Refining a nanobody against a peptidylprolyl isomerase

The target is a peptidylprolyl isomerase with this sequence: MGVHVETIAPGDGRTFPKRGQTCVVHYTGMLEDGKKFDSSRDRNKPFKFVMGKQEVIRGWEEGVAQMSVGQRAKMTISPDYAYGSTGHPGIIPPNATLIFDVELMKLE

The starting binder is a nanobody (VHH): QVQLQESGGGLVQPGGSLRLSCAASGSVGYILGMGWYRQPPGKQREWVATILSNGKPYYADSVKGRFAISRDNAKNTVYLQMNDLKPEDTAVYYCNAKMAVSSSWGQGTQVTVSS

The site is a pocket lined by target Y27, F47, V56, I57, W60, Y83 and F100, bordered by the target's charged D38, R43, K45 and E55 and its loop from T86 to I91. The nanobody reaches in with CDR3, placing A100 and V101 against the lining, while CDR1, CDR2 and several framework residues cover the rim. Numbering runs sequentially along each chain and follows no antibody scheme. Every structure here, and every gain, loss or tie, is a computed estimate and not a measurement. Each step modifies the baseline, meaning the best design so far.

Step 1, L32G + T50S + L52K, is predicted to diminish binding greatly. In the baseline, binder L32 rests on target D38 and I91, binder L52 lies against target G90 and I91, and binder T50 grazes the same loop. The variant has no reliable pose, so its contacts are unknown, but removing both leucines around target I91 plausibly costs hydrophobic packing.

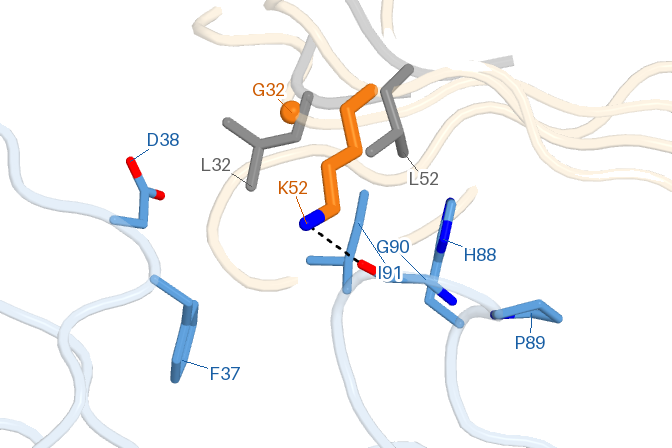
Binder L52K and L32G, with old side chains in gray, new ones in orange, and target residues including D38, G90 and I91 in blue. Here and below, any dashes link polar atoms that lie close in one sampled model; only those that persist from model to model count as bonds in the text.

Step 2, T50I + S102E, ranks far worse. Binder S102 hydrogen-bonds to target Y83 through its backbone, which glutamate could in principle do too. The variant cannot be placed with confidence, so crowding by either larger side chain is only a possibility.

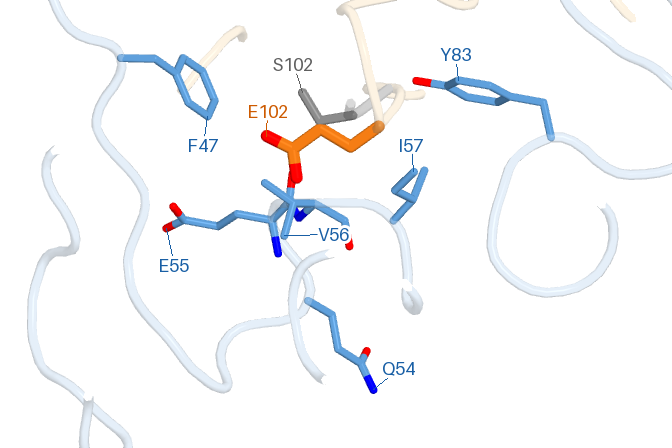
Binder S102E laid onto the baseline pose, with target E55, V56 and Y83.

In step 3, Y58E + V101L + S102L, predicted binding is much weaker. Binder V101 normally sits among target F47, V56, W60 and F100, with a backbone hydrogen bond to target I57, while binder Y58 covers target G90. Leucine may be too long for the pocket, though three substitutions and an uncertain pose leave the cause open.

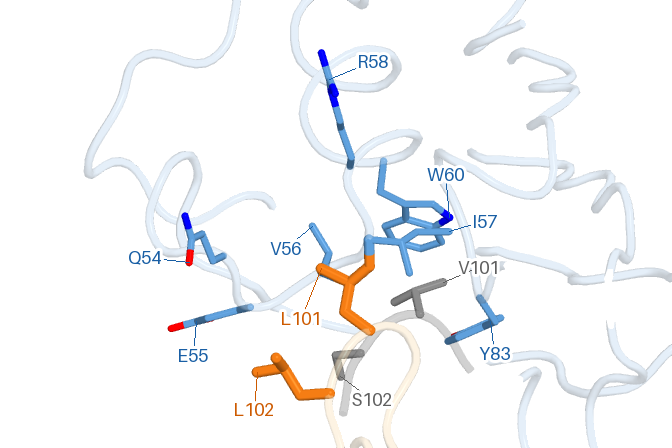
Binder V101L and S102L, with target V56, I57, W60 and Y83.

Step 4, K98N + A100L + S102R, is expected to hurt. Beforehand, binder K98 leans on target H88, and the small binder A100 fits against target Y27 and D38. No dependable pose emerges afterwards. Leucine and arginine might crowd the two positions whose backbones bond to target Y83.

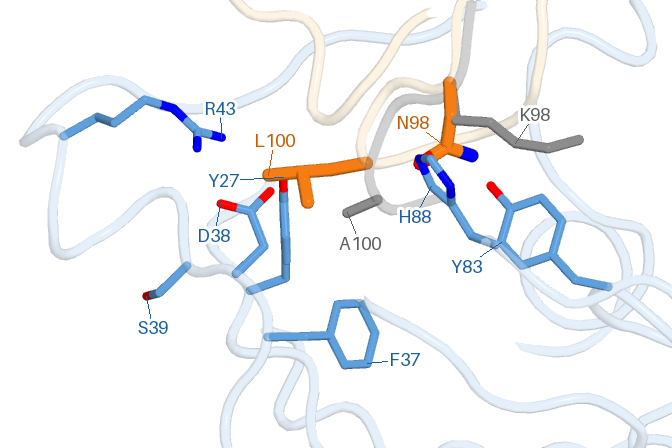
Binder A100L and K98N laid onto the baseline pose, with target Y27, D38, Y83 and H88.

With Y30H + L52F + Y58R in step 5, the modelled interface deteriorates sharply. Binder Y30 had lain against target R43 and F47 and bonded to the backbone of target P46, while binder L52 and Y58 met target G90. Both sides of the rim change together, and without a trustworthy pose neither can be singled out.

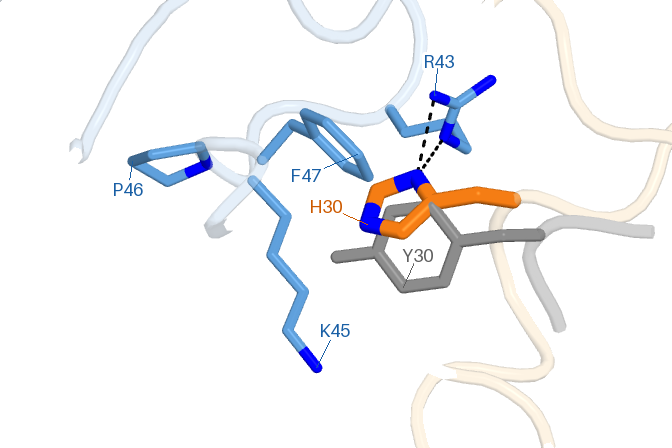
Binder Y30H, with target R43, K45, P46 and F47.

Step 6, Y30L + T50M + S102Y, ranks far below the baseline. Leucine lacks the ring and hydroxyl that binder Y30 presents to the rim near target R43, and the other two substitutions add bulk near target P89 and Y83. These are only candidate explanations, since the variant's placement is unresolved.

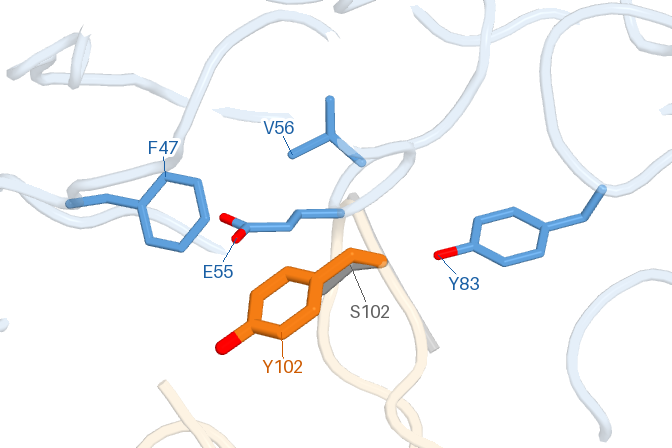
Binder S102Y, with target F47, E55, V56 and Y83.

For step 7, L32V + S102N, predicted binding is far weaker. Valine is shorter than binder L32 and may not span target D38 and I91, while asparagine enlarges the residue that bonds to target Y83. Both look like mild substitutions, yet together they leave no convincing pose.

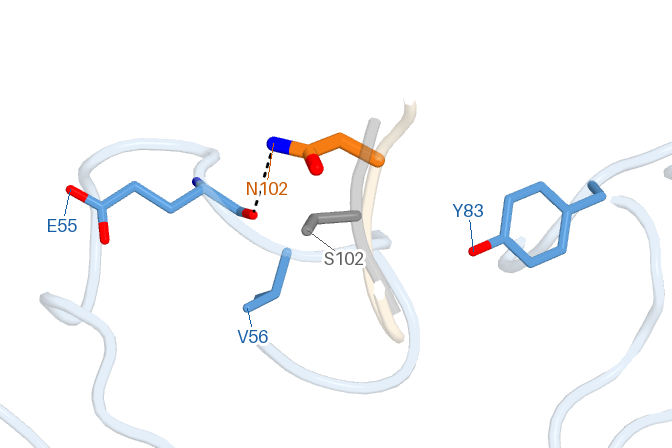
Binder S102N, with target E55, V56 and Y83.

Step 8, G29E + V101T, is predicted to boost binding greatly. Binder G29 had no stable contact, whereas E29 forms a salt bridge with target K45. Binder T101, branched like valine and similar in size, keeps the backbone bond to target I57 and the packing against target F47, V56 and W60, while trading target F100 for Y27. Binder K98 also gains contact with target I91. The new charge pair is an appealing explanation, but neither substitution is tested alone. Both enter the baseline.

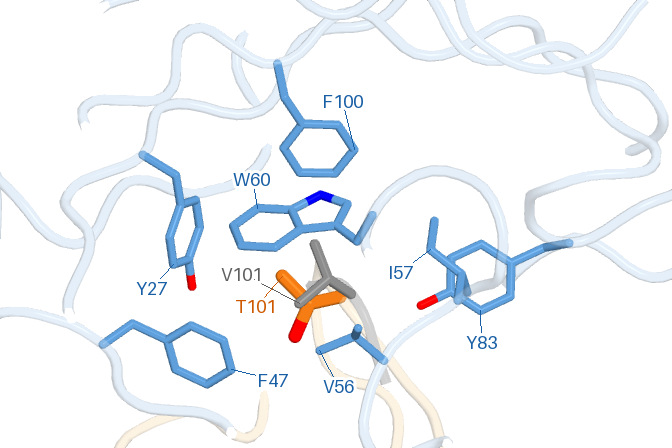
Binder V101T, with target Y27, F47, V56, I57, W60 and F100.

Step 9, L32Y, is expected to hurt severely. Here the loss belongs to a single substitution. Binder L32 fits against target D38 and I91, and the tyrosine variant finds no reliable pose. Since the earlier glycine and valine variants also fared poorly, this spot may need leucine's particular size and shape.

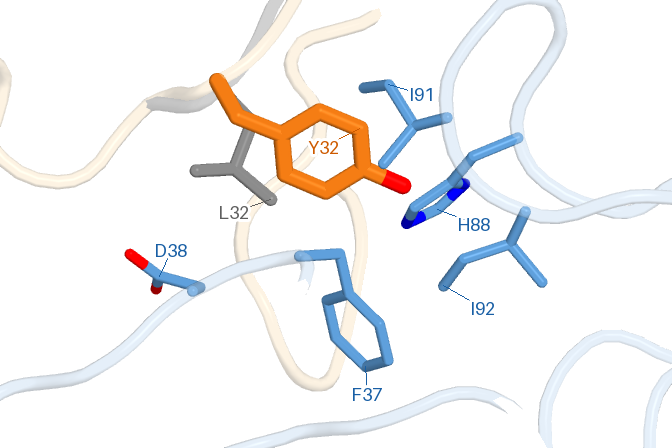
Binder L32Y laid onto the baseline pose, with target F37, D38 and I91.

With K98N alone in step 10, the modelled interface improves. Binder K98 had stretched along target H88, P89 and I91. The shorter N98 packs only against target H88 but adds a hydrogen bond to it, and binder Y37 and T50 settle against target T86 and P89, respectively. A compact polar group seems to suit this histidine. K98N is carried forward, and its presence in step 4 shows how a losing combination can hide a useful substitution.

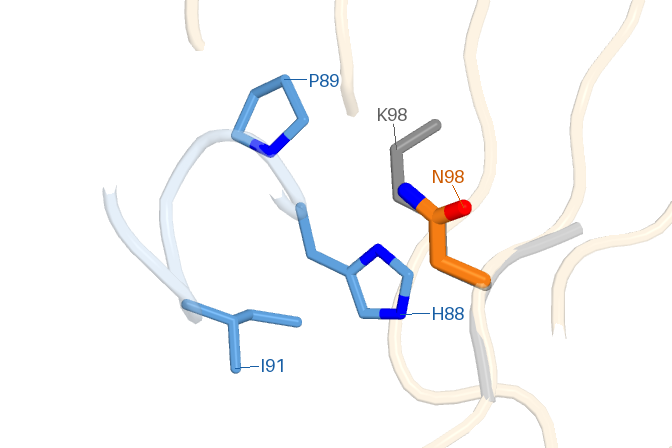
Binder K98N, with target H88, P89 and I91.

Step 11, Y30G + L52M + S103I, ranks much worse. Glycine removes the side chain with which binder Y30 covers target R43 and F47. Binder L52 had packed against target I91, and binder S103 had only brushed target Y83 and H88. Lost rim packing is a reasonable guess, but the new pose is too uncertain to confirm it.

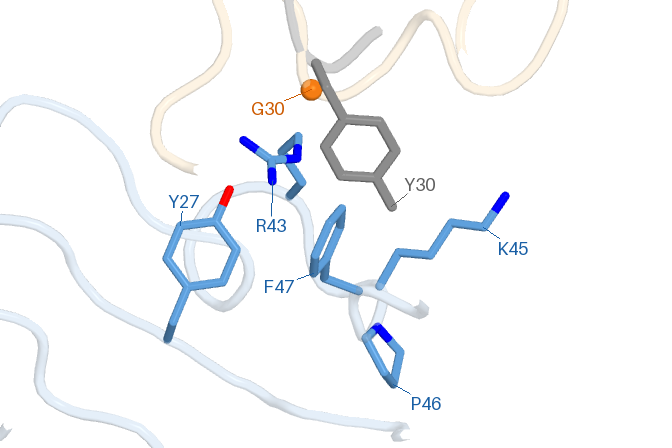
Binder Y30G, with target Y27, R43 and F47.

Step 12, Y30E + Y58L + N98F, is predicted to diminish binding. Binder E30 keeps target F47 but leaves R43, and binder L58 only skims target P89 and G90. Binder F98 spreads over target Y83, H88, I91 and I92, yet the hydrogen bonds from binder N98 and M99 to target H88 disappear. Binder N96 picks up a bond to that histidine, while binder Y37 and T50 lose their packing on the loop. A side chain that touches more of the target does not guarantee a better design.

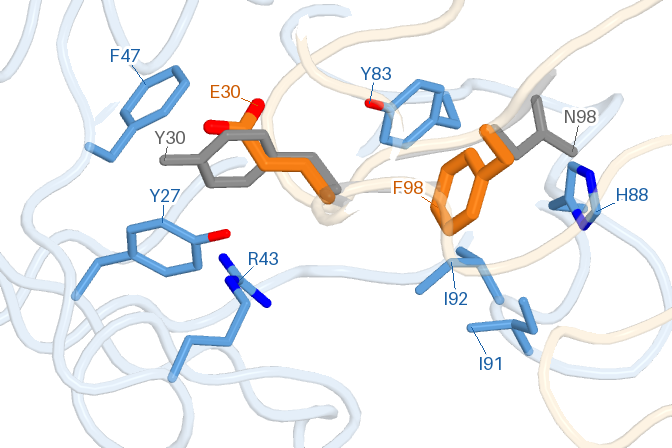
Binder N98F and Y30E, with target R43, F47, Y83, H88 and I91.

In step 13, Y30E + G33S + Y58L, predicted binding is stronger. Binder E30 and L58 behave as in step 12, binder S33 grazes target I91 just as glycine did, and binder T50 eases off target P89. These contacts do not explain the gain. The two steps differ only at binder positions 33 and 98, which points to keeping asparagine, adding serine, or both. All three substitutions join the baseline.

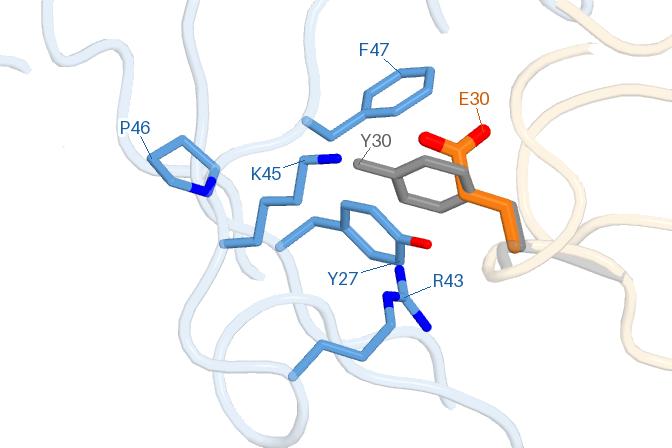
Binder Y30E, with target R43, K45 and F47.

Step 14, T50N + N98V + S102A, ranks worse. Binder N50 gains a hydrogen bond to the backbone of target P89, and binder A102 keeps its backbone bond to target Y83. Binder V98 still touches target H88 but cannot bond to it through its side chain, and the backbone bonds from binder M99 to target H88 and from binder A100 to target Y83 are lost. New contacts, including a bond from binder Y37 to target H88, apparently do not make up for the disturbed CDR3 network.

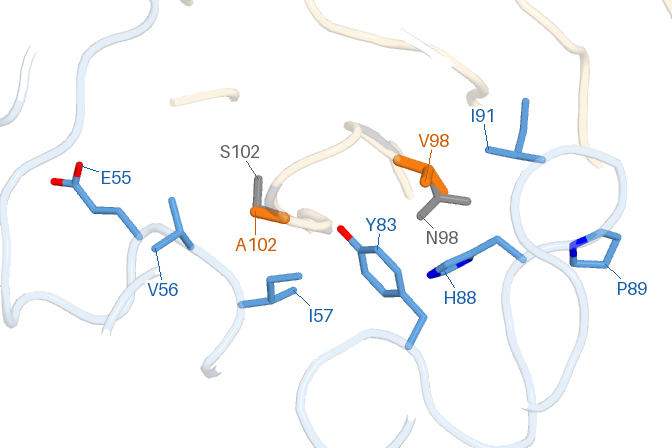
Binder S102A and N98V, with target Y83, H88 and P89.

With E29D + L32A + S102W in step 15, the modelled interface deteriorates badly. Aspartate keeps the charge of binder E29 but has less reach toward target K45, alanine strips most of binder L32, and tryptophan puts a large ring beside the pocket. Any of these could matter, and there is no credible pose to decide among them.

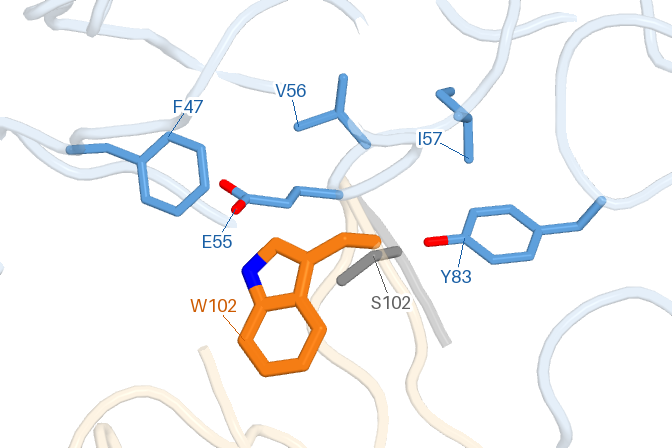
Binder S102W, with target F47, E55, V56 and Y83.

Step 16, E30M, leaves predicted binding about the same. Binder M30 retains the contact with target F47 and adds target Y27. The tie suggests that a negative charge is not essential here and that either long side chain can cover the phenylalanine. The baseline keeps E30.

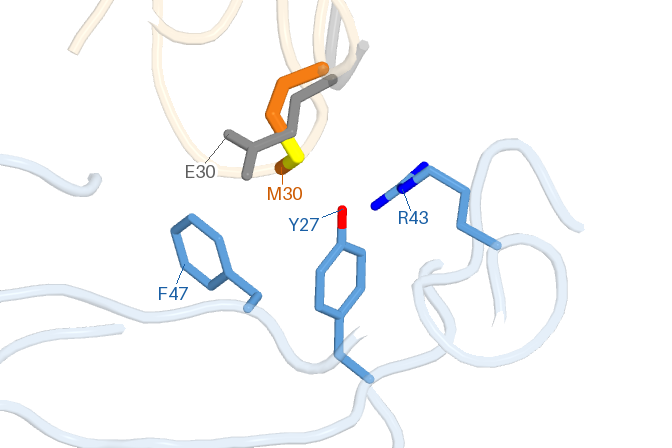
Binder E30M, with target Y27, R43 and F47.

Step 17, T50Y + L52K + S102N, is expected to hurt a great deal. Binder Y50 now rests on target P89, binder K52 bonds to the backbone of target G90, and binder N102 bonds to the backbone of target E55 while retaining its link to target Y83. However, binder position 52 no longer packs against target I91, nor binder Y37 against target T86. The added polar contacts may not repay the lost packing and the cost of shedding water.

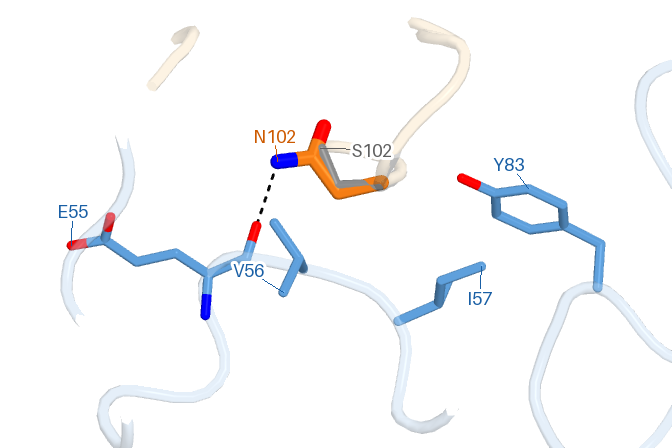
Binder S102N, with target E55, V56, I57 and Y83.

For step 18, L52I + L58R, predicted binding is weaker. Binder I52 contacts target G90 where leucine had reached target I91, and binder R58 lies more firmly on target G90 than L58 did. As in step 17, leaving target I91 accompanies a loss, although the arginine could also contribute.

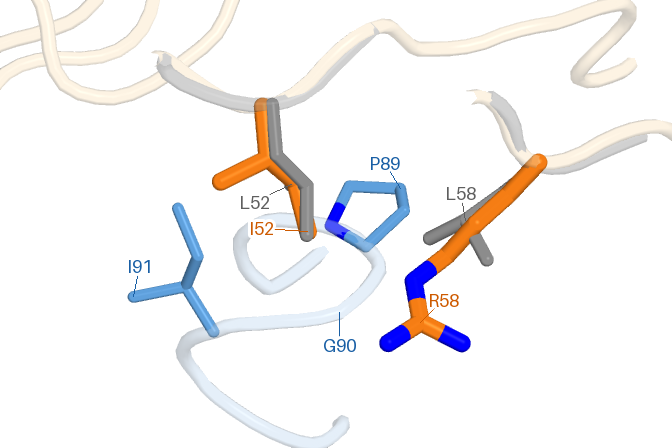
Binder L52I and L58R, with target P89, G90 and I91.

Step 19, E29Q + M99L + A100P, ranks far worse. Glutamine removes the charge that pairs binder E29 with target K45. Binder M99 and A100 both bond to target Y83 through the backbone, and proline restricts that backbone and removes an amide hydrogen. The variant has no dependable pose, so these reasons remain inferences.

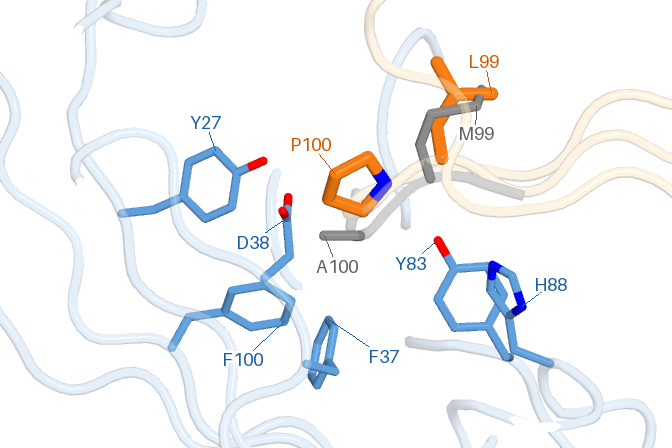
Binder A100P and M99L, with target Y27, F37, D38, Y83 and H88.

The best design overall is the one from step 13, carrying G29E + Y30E + G33S + Y58L + K98N + V101T. It ranks far better than the starting nanobody, and its interface is predicted with confidence.

Its sequence is: QVQLQESGGGLVQPGGSLRLSCAASGSVEEILSMGWYRQPPGKQREWVATILSNGKPLYADSVKGRFAISRDNAKNTVYLQMNDLKPEDTAVYYCNANMATSSSWGQGTQVTVSS

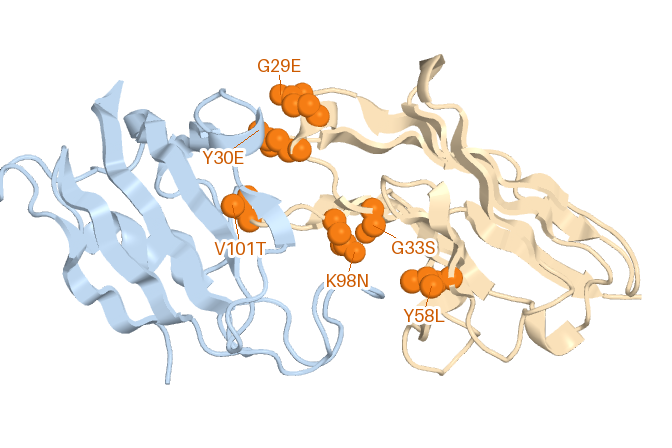
The whole final complex, with the target in pale blue, the binder in pale orange and the side chains that differ from the start as orange spheres.

Against this target, the predictions favor a compact CDR3 held by backbone hydrogen bonds: binder M99, A100 and S102 to target Y83, binder M99 to target H88, and binder T101 to target I57. They favor small side chains at binder positions 100 and 102, and a small branched one at 101 in the aromatic pocket. Asparagine at binder position 98, bonding to target H88, is the only gain shown by a lone substitution.

On the rim, the predictions favor glutamate at binder position 29 opposite target K45, a gain shared with V101T, and leucines at binder positions 32 and 52 against target I91. Binder position 30 accepts glutamate or methionine over target F47, while framework residues Q1, Y37 and W47 support the interface at target E55, T86 and P89, respectively.

The clearest substitution to avoid is L32Y. Every variant that replaces binder T50, L52, A100 or S102 also ranks lower, as do those with a hydrophobic residue at position 98, but these warnings come from combined substitutions and are less certain. Extra contacts are a poor trade in these models when they come at the expense of the CDR3 hydrogen bonds or the leucine packing on target I91.